# A minibinder against dihydrofolate reductase

The starting design is a helical minibinder of 79 residues that lies across loops and an adjoining helix of dihydrofolate reductase, a folate metabolism enzyme, here from Pseudomonadota. All structures and effects described come from a predictive model, and no binding has been measured.

Target: MTPDRPATPELVLVAAVADNDVIGRDNALPWHLPADLAHFKALTLDRPIVMGRRTWESLPGLLPRRRHLVLTHDRHYRAEGAEVVHSLDAAIAAAGVVEQLMIVGGARVYAEALARAGRIQLTRVHAEVAGDARFPALDPAQWREVTRHERPADARNRHAMSFVELERVAD

Starting binder: MEEEIEEKVEKFRPEIDSKREEFEKYYPKISFDDFIKTKVKRLKRQVKRLEKIKDPEERKEAIEILFGNAMGYLFYLFE

The predicted pose of the binder on its target:
């Protein structure tokens, strides 16, 4: 039997974004929110993840049960344990037959993938924080909120969060 | 402030050590003990930069973020 899967994966951006659009500072998260880390794990487990070079270099190692694709224009770049690709099309091809390809940052990779993405798993971190990397602007005519789950702040999570799923509006 | 990092590491030592078996399964060429030592050494160096923060509450939060970013892989993303 031929599988019913589409020939190319759905591209899904996975990001945590502050109220002032900040996603990072000094190649790191400008918060520590265990609930968002757990949410990220749940969204990405058993799926391939695509990241930029700086995001890859911020990881202490491979995330278990996730194929790592590192998107960079540096053709000499080597990333032990990951697959280095030099275009979004190459990342899609390397992912193979999968339902979803998860785009996990940083800012340049989000911006490059946004035009082709069909879905965004967006954590809104309810705070304004200092940072030097920002999530690309979203056109509200192109993106529809399909689910939202509120998660209040607590002793381990300094900021309240909303886990939001956005879907691209079909023409 | 290095002492605060050391206290946090010792407070979480049992949880850190509980991740050894799974860590070594996924990274058989990396010493778990060396990995932890490297993370702690980096944290101690980084916490010195936080001495410039005058507000004690802001400094405490910066330490929590720094520790969380260094250990978050092991505690929350691994498994």
């Amino acid at each position: 039997m031929t599988p019913d899967r589409p020939a190319t994966p759905e591209l899904v951006l996975v990001a945590a974004v502050a109220d002032n659009d900040v996603i990072g500072r000094d190649n790191a998260l400008p918060w520590h929110l265990p609930a968002d880390l757990a949410h990220f794990k749940a969204l990405t487990l058993d799926r391939p993840i695509v990241m930029g070079r700086r995001t890859w270099e911020s990881l202490p190692g491979l995330l278990p049960r996730r194929r790592h694709l590192v998107l960079t224009h540096d053709r000499h770049y080597r990333a032990e344990g990951a697959e280095v690709v030099h275009s979004l099309d190459a990342a899609i091809a390397a992912a193979g037959v999968v339902e979803q390809l998860m785009i996990v940052g940083g800012a340049r990779v989000y911006a490059e993938a946004l035009a082709r993405a069909g879905r965004i798993q967006l954590t809104r971190v309810h705070a304004e924080v200092a940072g030097d990397a920002r999530f690309p602007a979203l056109d509200p005519a192109q993106w529809r909120e399909v689910t939202r789950h509120e998660r209040p702040a607590d002793a381990r999570n300094r900021h309240a969060m909303s886990f939001v799923e956005l879907e691209r509006v079909a023409d | 402030m290095e002492e605060e990092i050391e206290e946090k590491v010792e407070k979480f030592r049992p949880e850190i050590d509980s991740k050894r078996e799974e860590f070594e399964k996924y990274y058989p060429k990396i010493s778990f003990d060396d990995f932890i030592k490297t993370k702690v050494k980096r944290l101690k160096r980084q916490v010195k930069r936080l001495e410039k923060i005058k507000d004690p509450e802001e400094r405490k939060e910066a330490i929590e973020i720094l520790f969380g970013n260094a250990m978050g892989y092991l505690f929350y993303l691994f498994e």

The binder's third helix supplies most contacts, from Glu61, paired with target Arg158, to Leu77, set against target Leu37, Phe40 and Leu63. Binder Tyr26, Tyr27 and Phe35 cover the target loop from Pro60 to Pro64. Each trial mutates the working design, meaning the best binder so far.

## The third helix and its neighbors

What is the expected affinity change for I65M with E79Q? A large decrease. Originally, binder Ile65 rests on target Pro30 and Trp31, and the terminal Glu79 makes a backbone hydrogen bond with target Lys41. The variant has no reliable pose, so contacts cannot explain the loss.

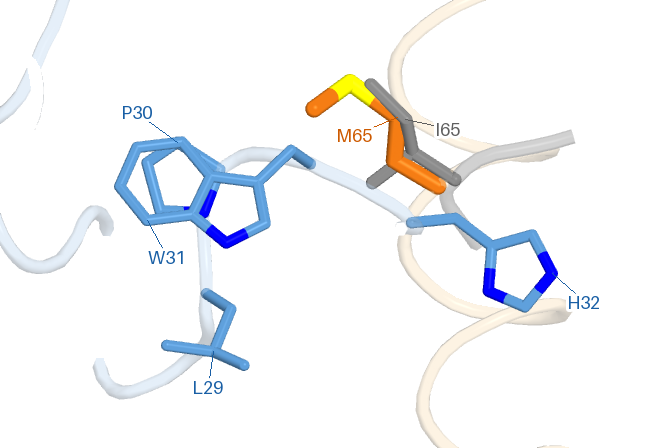
I65M near target Pro30 and Trp31, with the old side chain gray, the new one orange and target residues blue. Each close-up shows one of several predicted models, with close polar atoms joined by dashes; some don't hold up in repeat predictions, and the text doesn't count them.

What do G68E and Y73E do to predicted affinity? They lower it, and the binder's placement becomes uncertain. Binder Gly68 only grazes target His32, but Tyr73 lies against target Pro60, Gly61 and Leu63. A charge may be unwelcome on that largely nonpolar patch.

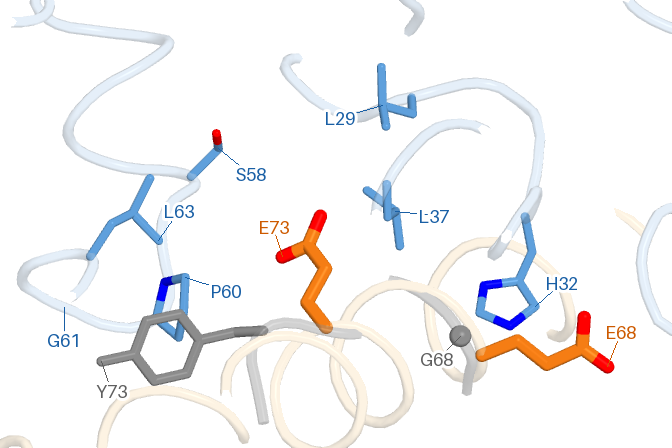
Y73E and G68E with target His32, Pro60, Gly61 and Leu63.

Would you expect E57W and L77Y to loosen the binder's hold? Yes, it is predicted to loosen. Binder Glu57 has no steady partner, whereas Leu77 sits among target Leu37, Phe40 and Leu63. Tyrosine might crowd them, but there is no trustworthy pose to check.

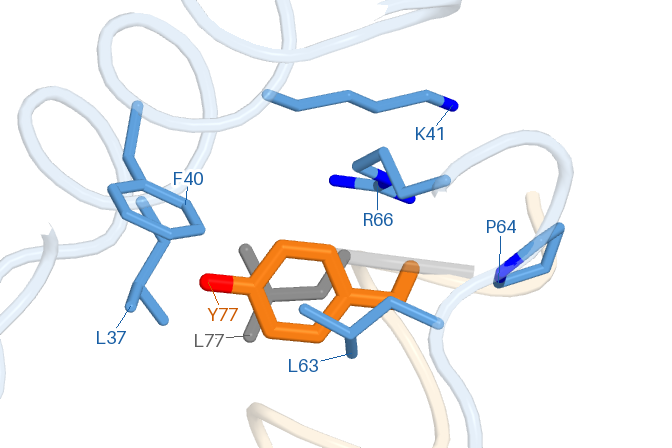
L77Y among target Leu37, Phe40 and Leu63.

Would F35Y with L77E hurt the binder's grip? No, the model has it improving, and this becomes the working design. The binder shifts, and Glu77 trades leucine's hydrophobic contacts for packing on target Lys41 and a salt bridge to target Arg66. In the second helix, Tyr35 leaves target Pro60 and just brushes Leu62, while binder Arg42 gains a hydrogen bond to the backbone of target Trp56. Charge pairing plausibly helps, though neither mutation is tested alone.

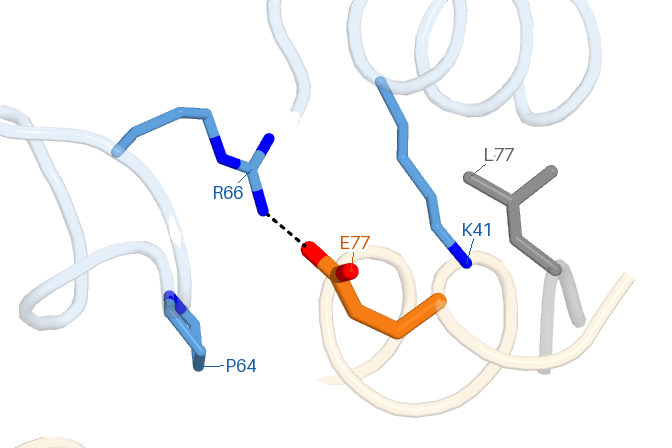
L77E with target Lys41, Pro64 and Arg66, the old binder overlaid on the new pose.

What affinity change is expected from Y27R with E77S? A large decrease, with no dependable pose. The binder loop loses the ring that rests on target Pro64, and serine cannot form a salt bridge with target Arg66. Either loss could matter.

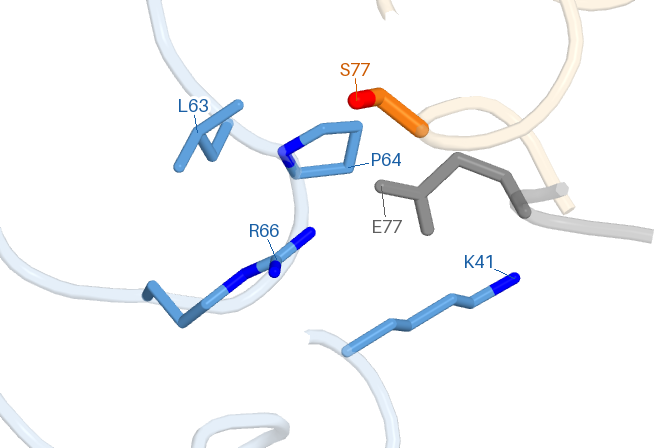
E77S near target Lys41 and Arg66.

## Around the target's Leu37 and Pro60

What do K39M and Y76L do to modelled affinity? They raise it greatly, and both carry forward. In the binder's second helix, Met39 meets target Pro60 as lysine did, but without a charge. Tyr76 touched target Pro34 and Leu37 and hydrogen-bonded to Arg156; Leu76 instead settles against target Leu37, Ala38 and Lys41. Both may offer a better nonpolar fit.

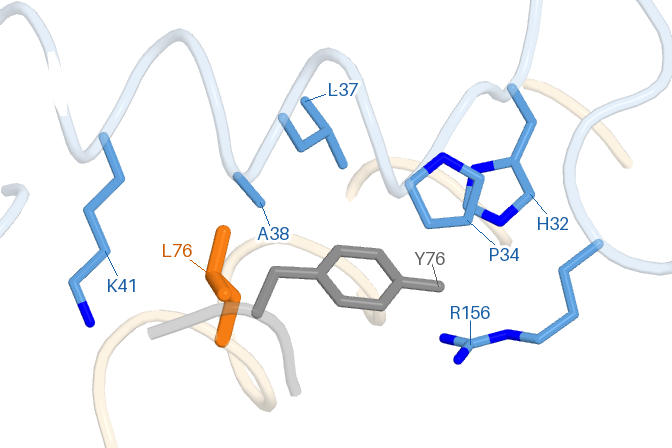
Y76L with target Pro34, Leu37, Ala38, Lys41 and Arg156.

Would you expect A70M and L74F to loosen the hold? No, the predicted hold is about the same, and neither is kept. Both third-helix positions previously lacked steady contacts. Met70 now reaches target Ser58, Leu59 and Pro60, and Phe74 reaches Pro60, but the added contact brings no evident benefit.

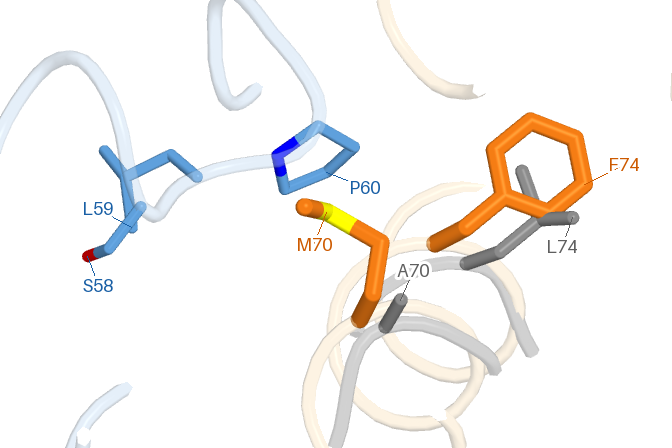
A70M and L74F beside target Ser58, Leu59 and Pro60.

## From the target's Arg25 loop to Arg66

Would R49K with G68L hurt the grip? No, binding is predicted to hold steady, and the working design stays. Arg49, in the binder's second helix, sits near the like-charged target Arg54, while Lys49 skims target Asp26 and Asn27. Leu68 makes fuller contact with target His32 than glycine does. Both positions appear tolerant.

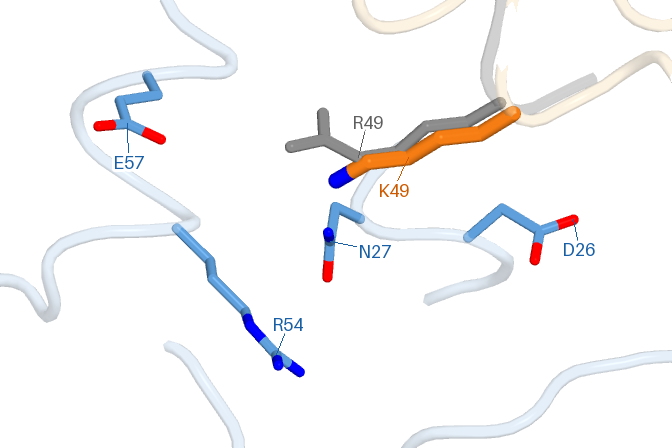
R49K near target Asp26, Asn27 and Arg54.

What is the expected affinity change for I53Q, I65F, G68S and E77V together? A decrease. Binder Gln53 adds a hydrogen bond to target Asp26, and Phe65 and Ser68 both lean on target His32. Val77 touches target Lys41, Leu45 and Pro64 but gives up the Arg66 salt bridge, which may outweigh those gains.

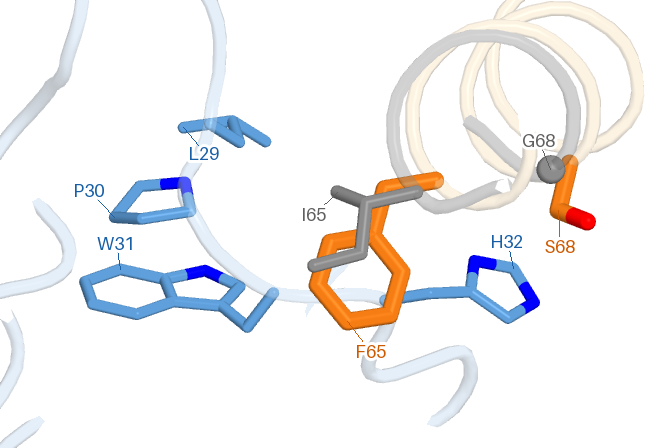
I65F and G68S against target Pro30, Trp31 and His32.

What do E61D and E79D do to predicted affinity? They leave it essentially unchanged and are not adopted. Binder Asp61, though shorter, still pairs with target Arg158. Asp79 loses glutamate's salt bridge to target Lys41, suggesting that this terminal pairing is dispensable.

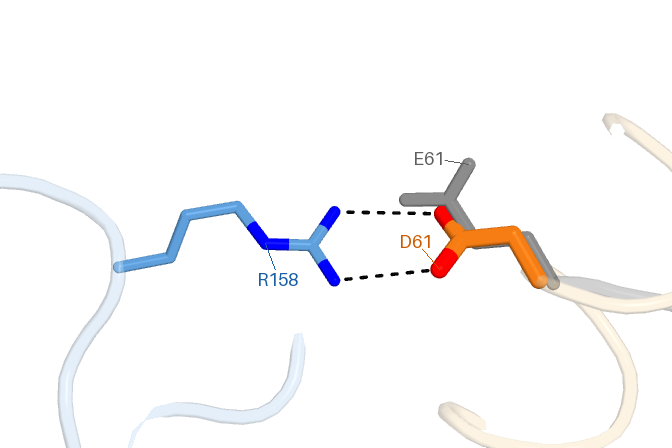
E61D opposite target Arg158.

Would you expect E61S, A70G, L76R and E77Q to loosen the hold? Yes, the model loosens it greatly. Binder Ser61 loses target Arg158, and Gln77 reduces the Arg66 salt bridge to a hydrogen bond. Arg76 keeps a backbone hydrogen bond with target Lys41 but loses leucine's packing. Gly70, like alanine, has no steady partner and may destabilize the helix. These costs cannot be separated.

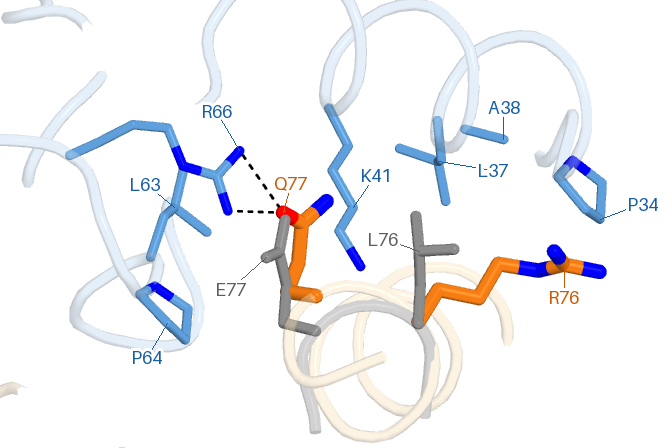
E77Q and L76R with target Leu37, Lys41, Leu63 and Arg66.

Would Y35Q, L50F, I65V and E77L hurt the grip? Yes, predicted binding weakens. Binder Tyr35, which by now packs on target Gly61 and hydrogen-bonds to the Leu62 backbone, gives way to a glutamine that hardly reaches them. Phe50 draws back from target Asp26, and Val65 keeps target Trp31 but loses Pro30. Leu77 regains target Leu37 at the price of the Arg66 salt bridge.

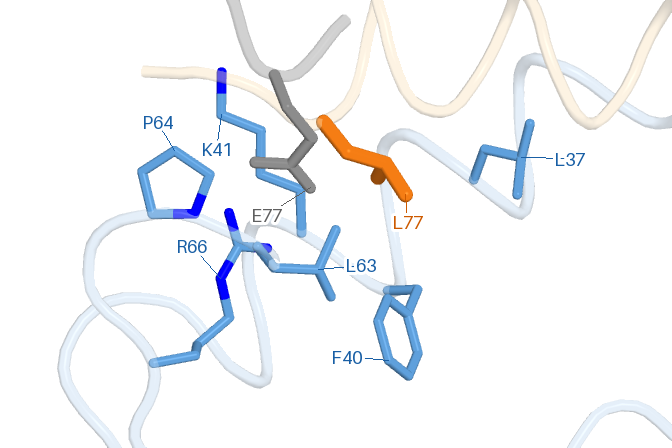
E77L among target Leu37, Lys41, Leu63 and Arg66.

## Along the target's His32 and Pro60 loops

What affinity change is expected from Y26G, M39W, I53W and G72I? A decrease, despite added contacts. Binder Ile72 reaches target His32, Pro34 and Leu37, Trp53 adds target Asp26, and Trp39 stays on target Pro60. However, Gly26 strips the first helix of its contact with target Pro64 and Arg65. That loss, or crowding by the larger residues, could be responsible.

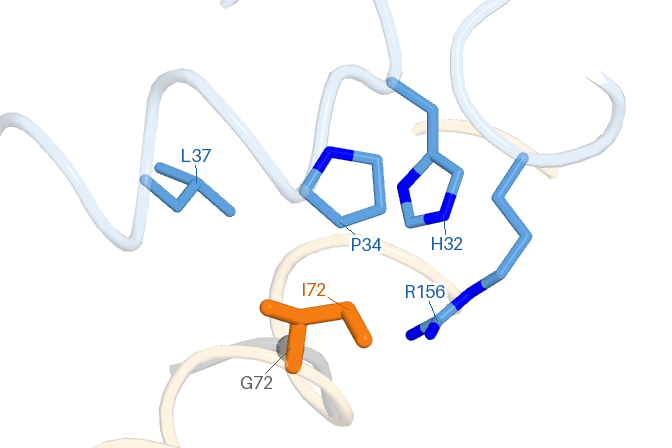
G72I beside target His32, Pro34 and Leu37.

What do E61D and L76S do to modelled affinity? They lower it. Binder Asp61 again pairs with target Arg158 and was tolerated earlier, so suspicion falls on Ser76. It keeps the backbone hydrogen bond with target Lys41 but seems too small and polar to cover Leu37 and Ala38.

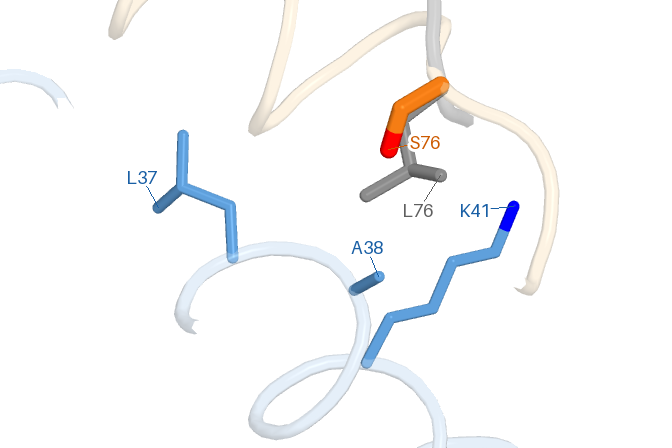
L76S facing target Leu37, Ala38 and Lys41.

Would you expect I53V and N69I to loosen the hold? No, the predicted hold barely changes, and the working design stands. Binder Val53 falls short of target Arg25, which isoleucine touches. Ile69 exchanges asparagine's hydrogen bonds with target Trp31 and His32 for packing on those residues and Leu29, perhaps an even trade.

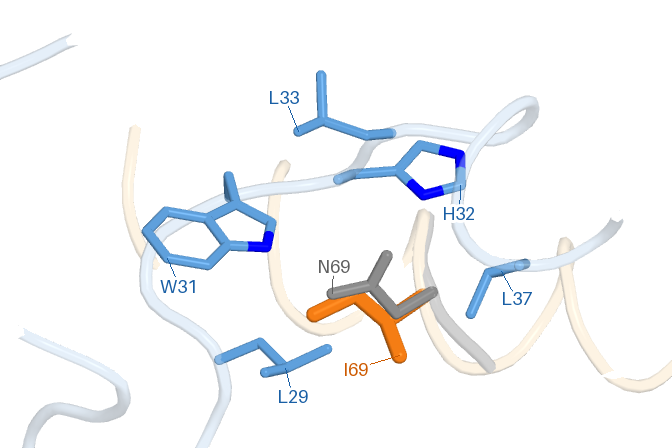
N69I against target Leu29, Trp31 and His32.

Would M39S with E61M hurt the grip? Yes, predicted binding weakens sharply. Binder Ser39 replaces packing on target Pro60 with a hydrogen bond to its backbone, and Met61 loses the salt bridge to target Arg158. Binder Tyr26 and Tyr27 also slip off target Pro64, suggesting a wider disturbance.

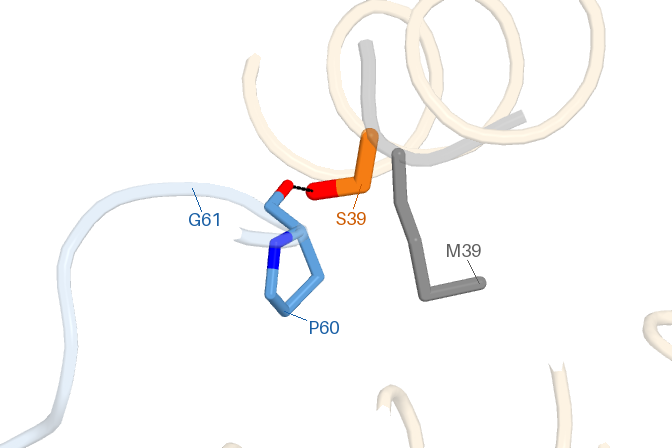
M39S next to target Pro60 and Gly61.

What is the expected affinity change for Y27F, G68D, A70M and Y73M? An increase, and all four are kept. Binder Phe27 packs along target Leu62, Leu63 and Pro64, dropping tyrosine's hydrogen bond to the Leu63 backbone. Asp68 rests on target His32, and Met70 reaches target Leu59 and Pro60. Met73 keeps tyrosine's contacts with target Leu37, Leu59 and Pro60 but releases Leu63. The nonpolar residues may fit better together, since A70M gave no gain in its earlier pairing.

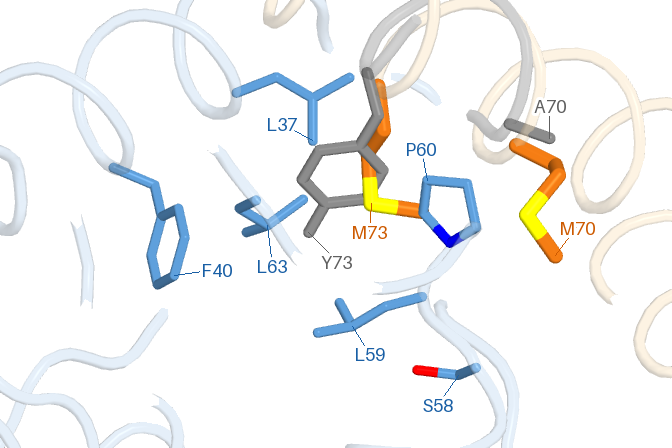
Y73M and A70M with target Leu37, Leu59, Pro60 and Leu63.

## The interface as a whole

The best design overall carries Y27F, F35Y, K39M, G68D, A70M, Y73M, Y76L and L77E. It is predicted to bind far better than the start, with a confidently modelled interface.

Final binder: MEEEIEEKVEKFRPEIDSKREEFEKYFPKISFDDYIKTMVKRLKRQVKRLEKIKDPEERKEAIEILFDNMMGMLFLEFE

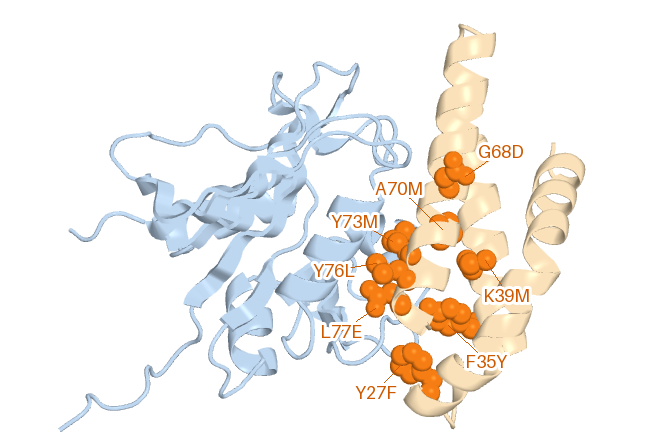
The final complex, with the target pale blue, the binder pale orange and side chains that differ from the start as orange spheres.

The predictions favor a nonpolar center with acidic residues at its edges, although mutations always came in groups and individual roles remain inferences. The target's Pro60 to Pro64 loop suits aromatic rings at binder positions 26, 27 and 35 and methionine at 39, 70 and 73. Target Leu37 suits leucine at binder position 76, and target Pro30 and Trp31 suit isoleucine at 65. Glutamate at binder 77 pairs with target Arg66, and either glutamate or aspartate at 61 pairs with target Arg158.

The predictions argue against neutralizing those two acids, putting serine at binder 39 or 76, placing a charge at 73 or 76, or removing the rings along the proline loop. Binder positions 49, 68 and 69 look more forgiving, and extra bulk that merely adds contact brings no dependable gain.